Changing a nanobody against wheat heat shock protein 70

The target, from heat shock protein 70 of durum wheat (Triticum turgidum subsp. durum): MVQEAEEFAEDRKVRDKVDARNKLEACIYSAQPTANGELGDKMDDGDREKVREAAREAIDWLEANPEADKDDYVEKLKQLEDVCSPAFATAYGNSGGGHDDDAEEDNDQDEL

The starting binder, a nanobody: EVQLVESGGGLVQAGGSLRLSCVASGIPIAFLTMAWYRQPPGNERDWVATIRWFSTDYADSVKGRFTVSRDNAKNTLYLQMNSLEPEDTATYYCWDYLNDIWGQGTLVTVSS

Co-folded model of the target and the binder:
Amino acid sequence: MVQEAEEFAEDRKVRDKVDARNKLEACIYSAQPTANGELGDKMDDGDREKVREAAREAIDWLEANPEADKDDYVEKLKQLEDVCSPAFATAYGNSGGGHDDDAEEDNDQDEL
Amino acid sequence: EVQLVESGGGLVQAGGSLRLSCVASGIPIAFLTMAWYRQPPGNERDWVATIRWFSTDYADSVKGRFTVSRDNAKNTLYLQMNSLEPEDTATYYCWDYLNDIWGQGTLVTVSS
């Protein structure tokens, strides 16, 4: 029936919006502890502060925009990811874990 | 040195499925923004899909048929391709946005 088809479309729209908001929140609540923990300790100070500021801005945005739609959440998530991903990847890849305890640390690699 | 190696291409009939793999070495992919591109014979590379830390995005021509994913334990990016069509014939490449590194490509041929 036309009414059922319209109901399915509206249900999908609502589900898609909720999914997008949930992903944004998951990213925020992963970014803060990552920047404030062991990986964050190995980050360049500028990168760490950029991640913290981006996460704080995203929280403020969520509070200011309770009526946001799916596309708004998707765009905000991409903005946050674009800050977080290179900062975390650089810290993780370049340092090889800085204080990490991979086999190199176990082999008393003390060539500083 | 970061390296990306694609595999899984081949000849498939229209309507069929393939799963492409992109094995990364030299960098963990968990945080990376990565993408799949394809280059049809005699044409330029076209964007197919992007995977970020928490989000994915697809070209309109592949939405609902292709799925990008990653297995952090195997350090591998995947592209699941379903309902393949002859116009999907191309060399498929994975791309590391941060380091601007491409794999060698894997050829997919879809026959009528």
């Amino acid at each position: 029936m036309v009414q059922e088809a319209e109901e399915f479309a509206e249900d999908r729209k609502v589900r898609d919006k909720v999914d997008a908001r949930n992903k944004l929140e998951a990213c925020i609540y992963s970014a803060q502890p990552t920047a404030n923990g062991e990986l964050g300790d190995k980050m360049d100070d500028g990168d760490r502060e950029k991640v913290r500021e981006a996460a704080r801005e995203a929280i403020d945005w969520l509070e200011a925009n309770p009526e946001a739609d799916k596309d708004d959440y998707v765009e905000k998530l991409k903005q946050l990811e674009d800050v977080c991903s290179p900062a975390f990847a650089t810290a993780y890849g370049n340092s090889g874990g800085g204080h990490d305890d991979d086999a190199e640390e176990d082999n008393d690699q003390d060539e500083l | 040195e970061v390296q990306l190696v694609e595999s899984g291409g081949g000849l498939v009939q229209a309507g069929g499925s393939l799963r492409l793999s992109c094995v990364a070495s030299g960098i963990p992919i968990a945080f990376l923004t990565m993408a799949w591109y394809r280059q049809p014979p005699g044409n330029e590379r076209d964007w197919v899909a992007t995977i970020r830390w928490f989000s994915t995005d697809y070209a309109d021509s592949v939405k609902g048929r292709f799925t990008v994913s990653r297995d952090n334990a195997k350090n591998t990016l995947y592209l699941q391709m379903n309902s393949l069509e002859p116009e999907d014939t191309a060399t498929y490449y994975c791309w590391d946005y941060l380091n601007d590194i491409w794999g060698q490509g894997t050829l997919v041929t879809v026959s009528s």

The site is a helical surface with hydrophobic patches beside a charged stretch. From the binder's CDR2 loop, W53 and F54 cover the area around target C27 and S30, while R52, S55 and D57 face target K78, E81 and D82. CDR1 supplies P28 and F31, and CDR3 supplies L98. Numbering is sequential along each chain and follows no antibody scheme.

All structures and binding effects here are computed, and none is measured in a laboratory. Each variant is compared with the parent sequence, meaning the best design so far.

What does F31→L do in the binder's CDR1? Prediction: it is expected to hurt greatly. F31 rests against target L39 and F88 and makes a backbone hydrogen bond to target S85, whereas the variant cannot be placed reliably. Leucine is also hydrophobic, so the size or flat shape of the ring probably matters.

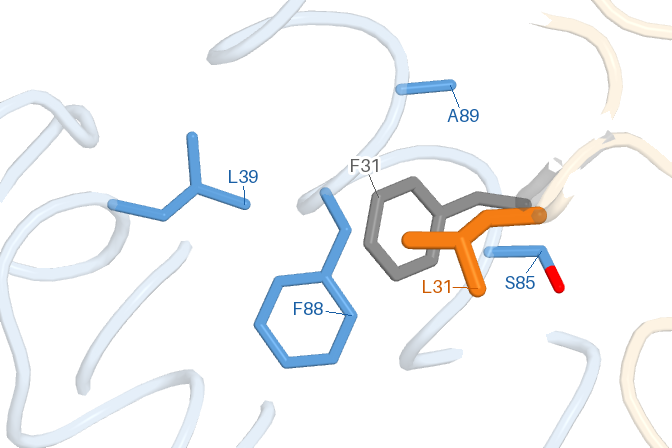
F31→L overlaid on the parent's pose near target L39, S85 and F88, with the old side chain gray, the new one orange and target residues blue. Throughout, dashed lines are the polar contacts of just the one model drawn; the text follows the consensus of the predictions, so the two can differ.

How does R52→N fare in CDR2? Prediction: the variant is far inferior by the score. R52 lies along target K78 and E81 and forms a salt bridge with target D82, despite the like charge of K78. With asparagine, which is shorter and neutral, the binding position becomes uncertain. Losing those contacts may be costly in this parent sequence.

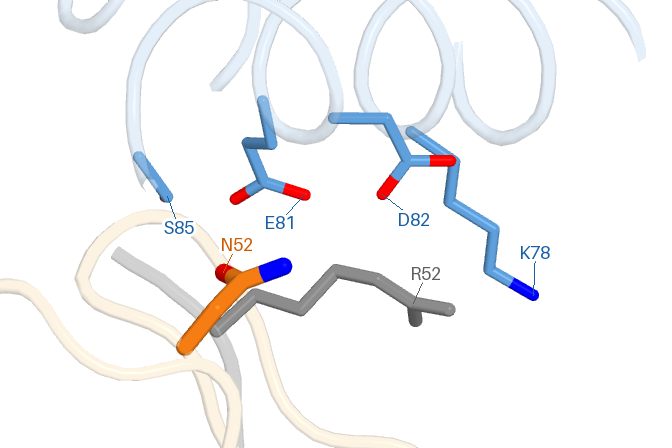
R52→N overlaid on the parent's pose, with target K78, E81 and D82.

What about R52→H? Prediction: this change is also expected to hurt badly. No dependable arrangement replaces the arginine's contacts. Histidine is mostly uncharged and its ring is rigid, so it may fit poorly where the flexible arginine reaches target D82.

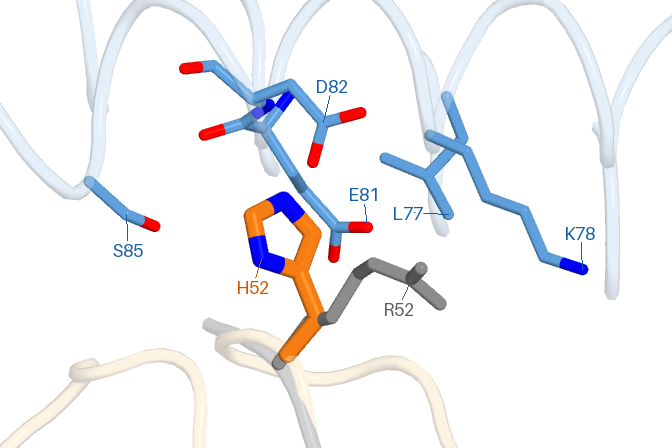
R52→H superimposed on the parent's pose, beside target K78, E81 and D82.

What follows from S55→R in CDR2? Prediction: by the score, the result is far inferior. S55 hydrogen-bonds to target E81 through both backbone and side chain, and the variant has no well-defined placement. Arginine could in principle pair with glutamate, but it probably cannot reproduce serine's close fit.

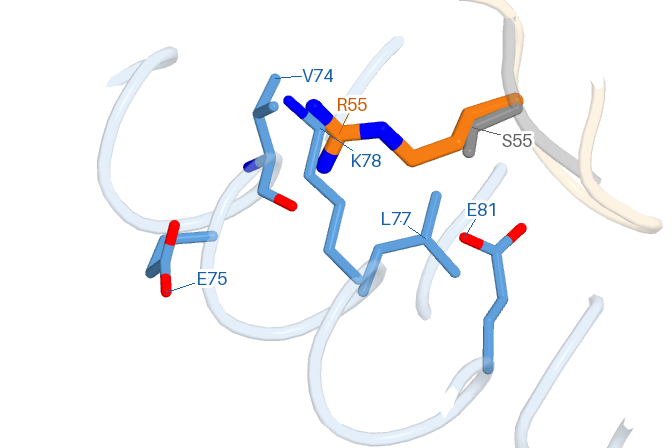
S55→R overlaid on the parent's pose, near target L77, K78 and E81.

How does P28→Y in CDR1 compare? Prediction: it is expected to hurt. Proline sits against target Y92, while the tyrosine variant's position is unreliable. A bulky ring may be hard to accommodate beside that target tyrosine.

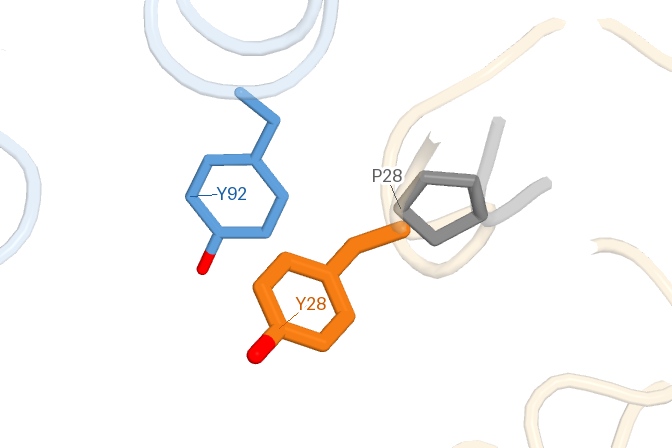
P28→Y beside target Y92.

And P28→W? Prediction: this variant is far inferior by the score. The proline contact with target Y92 again gives way to an uncertain complex, which supports the inference that large aromatic side chains fit poorly here.

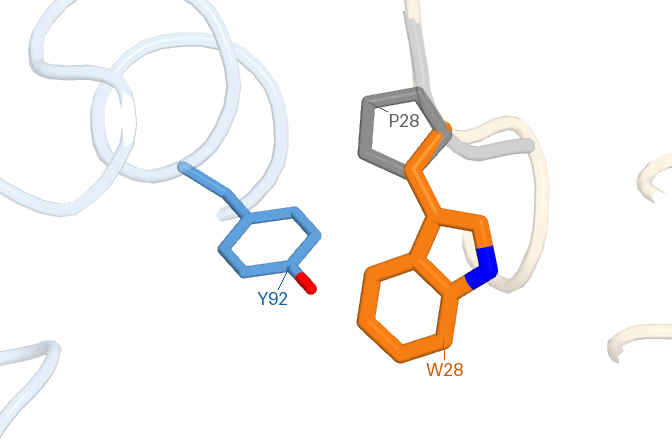
P28→W superimposed on the parent's pose, with target Y92.

What is the effect of W53→G in CDR2? Prediction: it is expected to hurt severely. Tryptophan nestles among target C27, S30, A31, C84 and F88, and without it the binder finds no convincing position. Glycine has no side chain to cover this largely nonpolar patch, so the change probably removes an anchor.

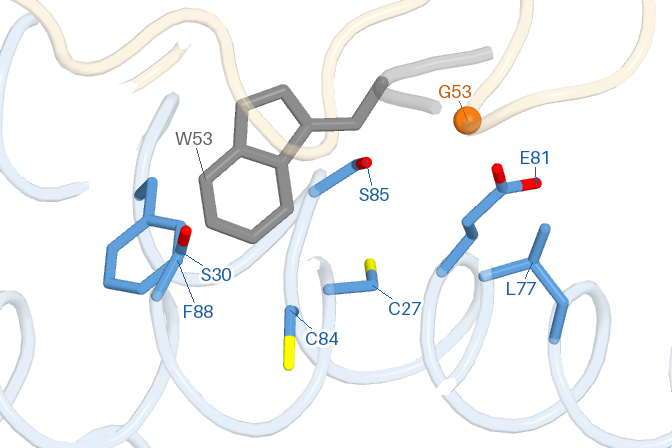
W53→G with target C27, S30, C84 and F88.

How does S55→K fare? Prediction: it is far inferior to the parent sequence by the score. Serine's hydrogen bonding to target E81 has no trustworthy replacement. As with arginine, an opposite charge on a long side chain seems a poor substitute for a small hydroxyl.

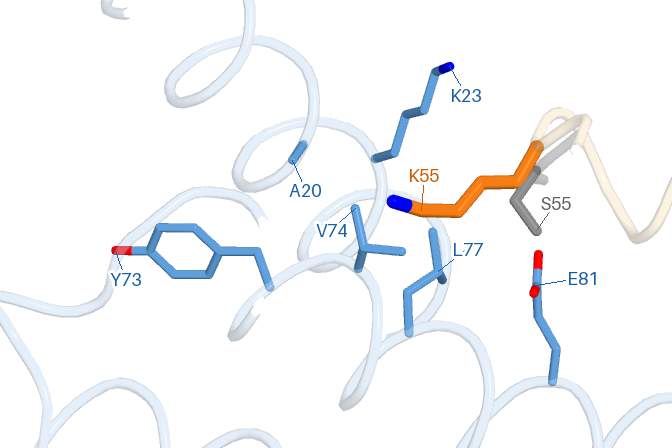
S55→K overlaid on the parent's pose, near target K23, L77 and E81.

What does Y97→K do in CDR3? Prediction: it is expected to help greatly. Y97 has no stable contact with the target, but lysine forms a salt bridge with target D82. Binder F31 also gains contact with target A89. The likely benefit is a flexible positive side chain within reach of an acidic one. K97 joins the parent sequence.

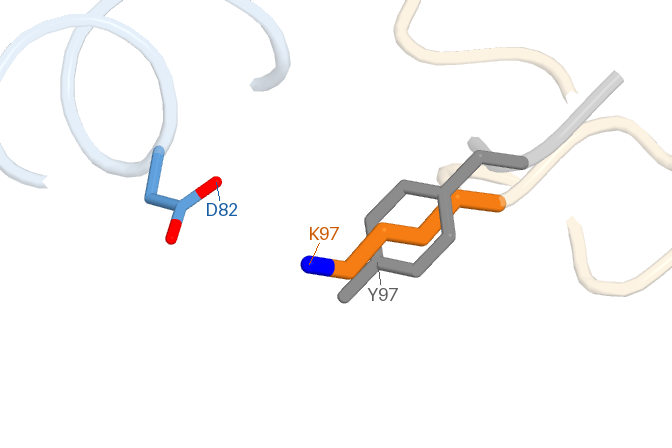
Y97→K beside target D82.

What happens when L32→G in CDR1 accompanies R52→L in CDR2? Prediction: the pair is far inferior by the score. In the parent sequence, L32 touches target A89, while R52 lies against target K78 and E81 and pairs with D82. The variant cannot be positioned with confidence. Lost packing, a looser loop or a hydrophobic leucine among charges could each contribute, and neither change can be blamed alone.

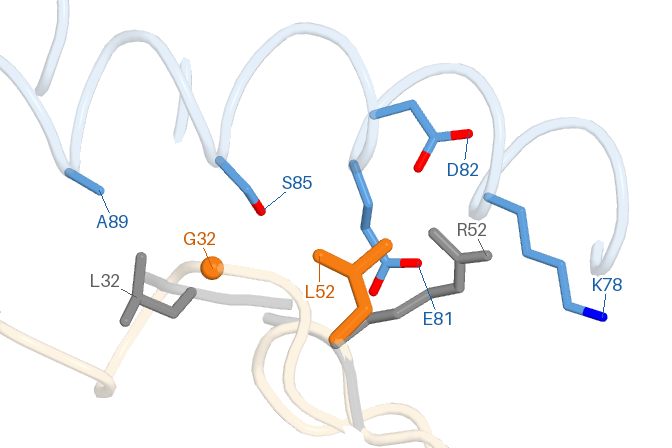
L32→G and R52→L overlaid on the parent's pose, with target K78, E81, D82 and A89.

How does L32→R compare? Prediction: it is superior by the score. Arginine touches target A89 just as leucine does, and binder A30 now meets target Y92. Arginine's hydrocarbon stem may preserve the packing while CDR1 settles differently, though no new salt bridge explains the gain. R32 is carried forward with K97.

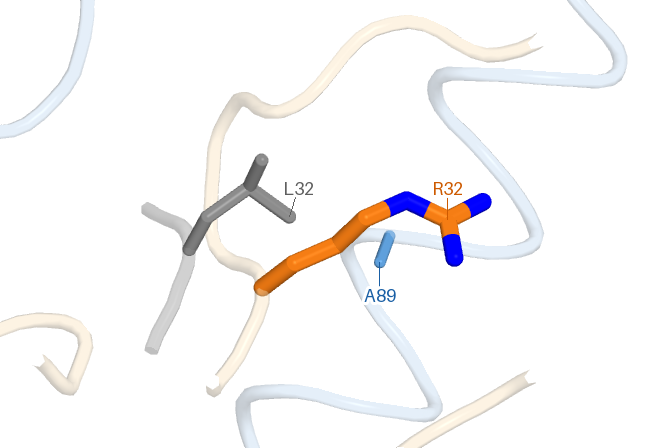
L32→R beside target A89.

What comes of P28→R? Prediction: the variant is about level by the score. Proline now touches target Y92 and G93, and arginine keeps only the Y92 contact. A flexible chain may adapt where the aromatic rings do not, although those are tested in an earlier parent sequence. P28 stays.

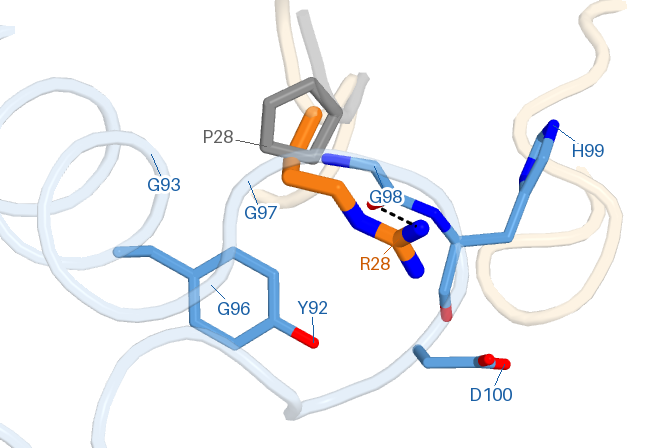
P28→R with target Y92, G93 and nearby residues.

What does G26→D do in CDR1? Prediction: it is expected to make little difference. Neither glycine nor aspartate holds a lasting contact with the target, so the added charge probably lies outside the interface. The parent sequence keeps G26.

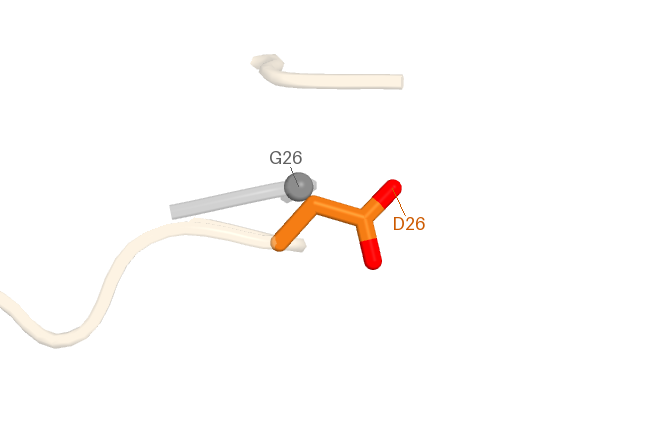
G26→D, with no target residue close enough to draw.

How does S55→A fare? Prediction: it is expected to hurt greatly. Alanine lacks the hydroxyl that bonds to target E81, and the variant has no reliable placement. Because this small replacement fares badly along with the long ones, crowding alone is an unlikely explanation, and the hydrogen bond itself appears important.

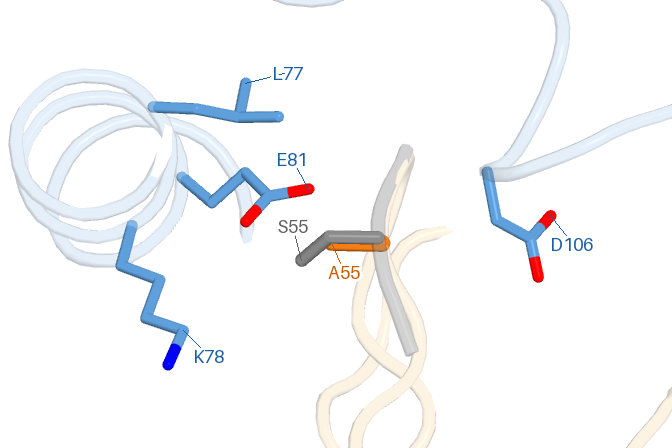
S55→A superimposed on the parent's pose, near target L77, K78 and E81.

What happens with A30→P in CDR1 and R52→G in CDR2 together? Prediction: the combination is expected to help. Proline keeps alanine's contact with target Y92 and may stiffen the loop. In this parent sequence, R52 lies against target E81 and the like-charged K78 but no longer forms a salt bridge with D82. Glycine only grazes E81, and the binder shifts on the target.

Removing the arginine may now relieve repulsion at little cost, whereas the earlier replacements all start from parents that have its salt bridge. Still, neither change is tested alone, so the credit cannot be divided. Both enter the parent sequence.

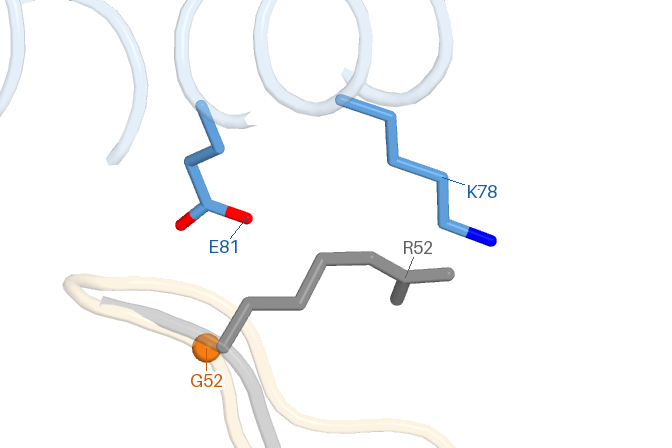
R52→G with target K78 and E81.

What is the effect of L98→V in CDR3? Prediction: the variant is far inferior by the score. Leucine rests on target P86, while valine makes no persistent contact. The binder also moves, and its F31 loses contact with target T34. Valine is probably too short to reach P86, a contact that may help orient the whole nanobody. L98 stays.

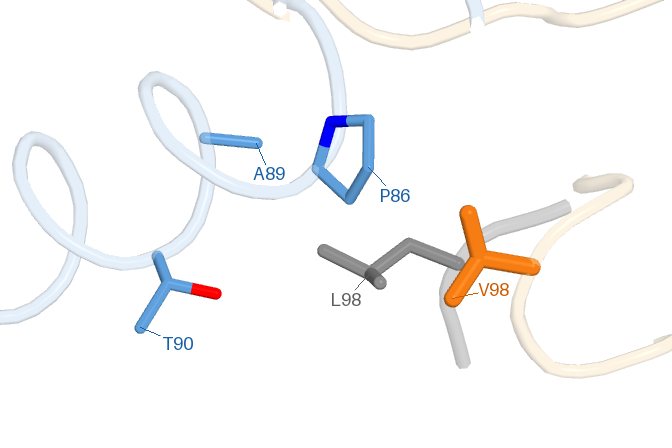
L98→V near target P86, A89 and T90.

The best design overall carries A30→P, L32→R, R52→G and Y97→K. It is far superior to the start by the score, and its interface is predicted with confidence.

Its sequence: EVQLVESGGGLVQAGGSLRLSCVASGIPIPFRTMAWYRQPPGNERDWVATIGWFSTDYADSVKGRFTVSRDNAKNTLYLQMNSLEPEDTATYYCWDKLNDIWGQGTLVTVSS

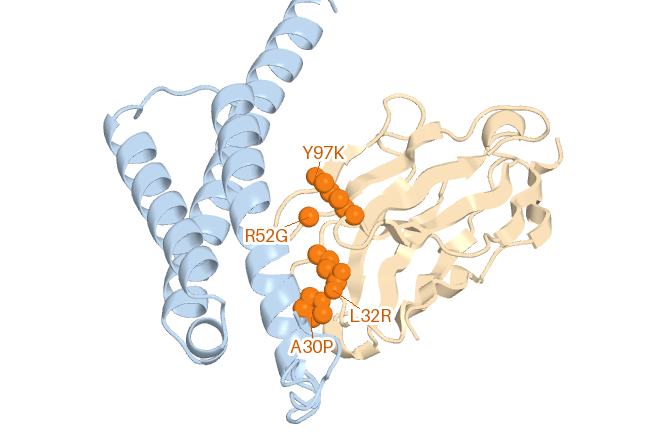
The whole final complex, with the target pale blue, the binder pale orange and side chains that differ from the start as orange spheres.

The predictions favor a binder that covers this target's nonpolar patches with large aromatic side chains. Binder F31 meets target T34, L39, F88, A89 and Y92, and binder W53 covers the patch around target C27, C84 and F88. They also favor serine at binder position 55 for hydrogen bonding to target E81, and leucine's reach at binder position 98 for target P86. Binder F54 packs near target A26 and binder D57 pairs with target K78, though neither is varied.

Around this core, the predictions favor lysine at binder position 97, arginine at 32, and proline at 30 together with glycine at 52. K97's salt bridge to target D82 appears on its introduction but is not among the final contacts, so its lasting role is uncertain. The changes they advise against are shrinking binder F31, W53 or L98, replacing S55, and placing a large aromatic ring at 28. Asparagine and histidine at 52 are also disfavored, at least where the arginine still pairs with target D82.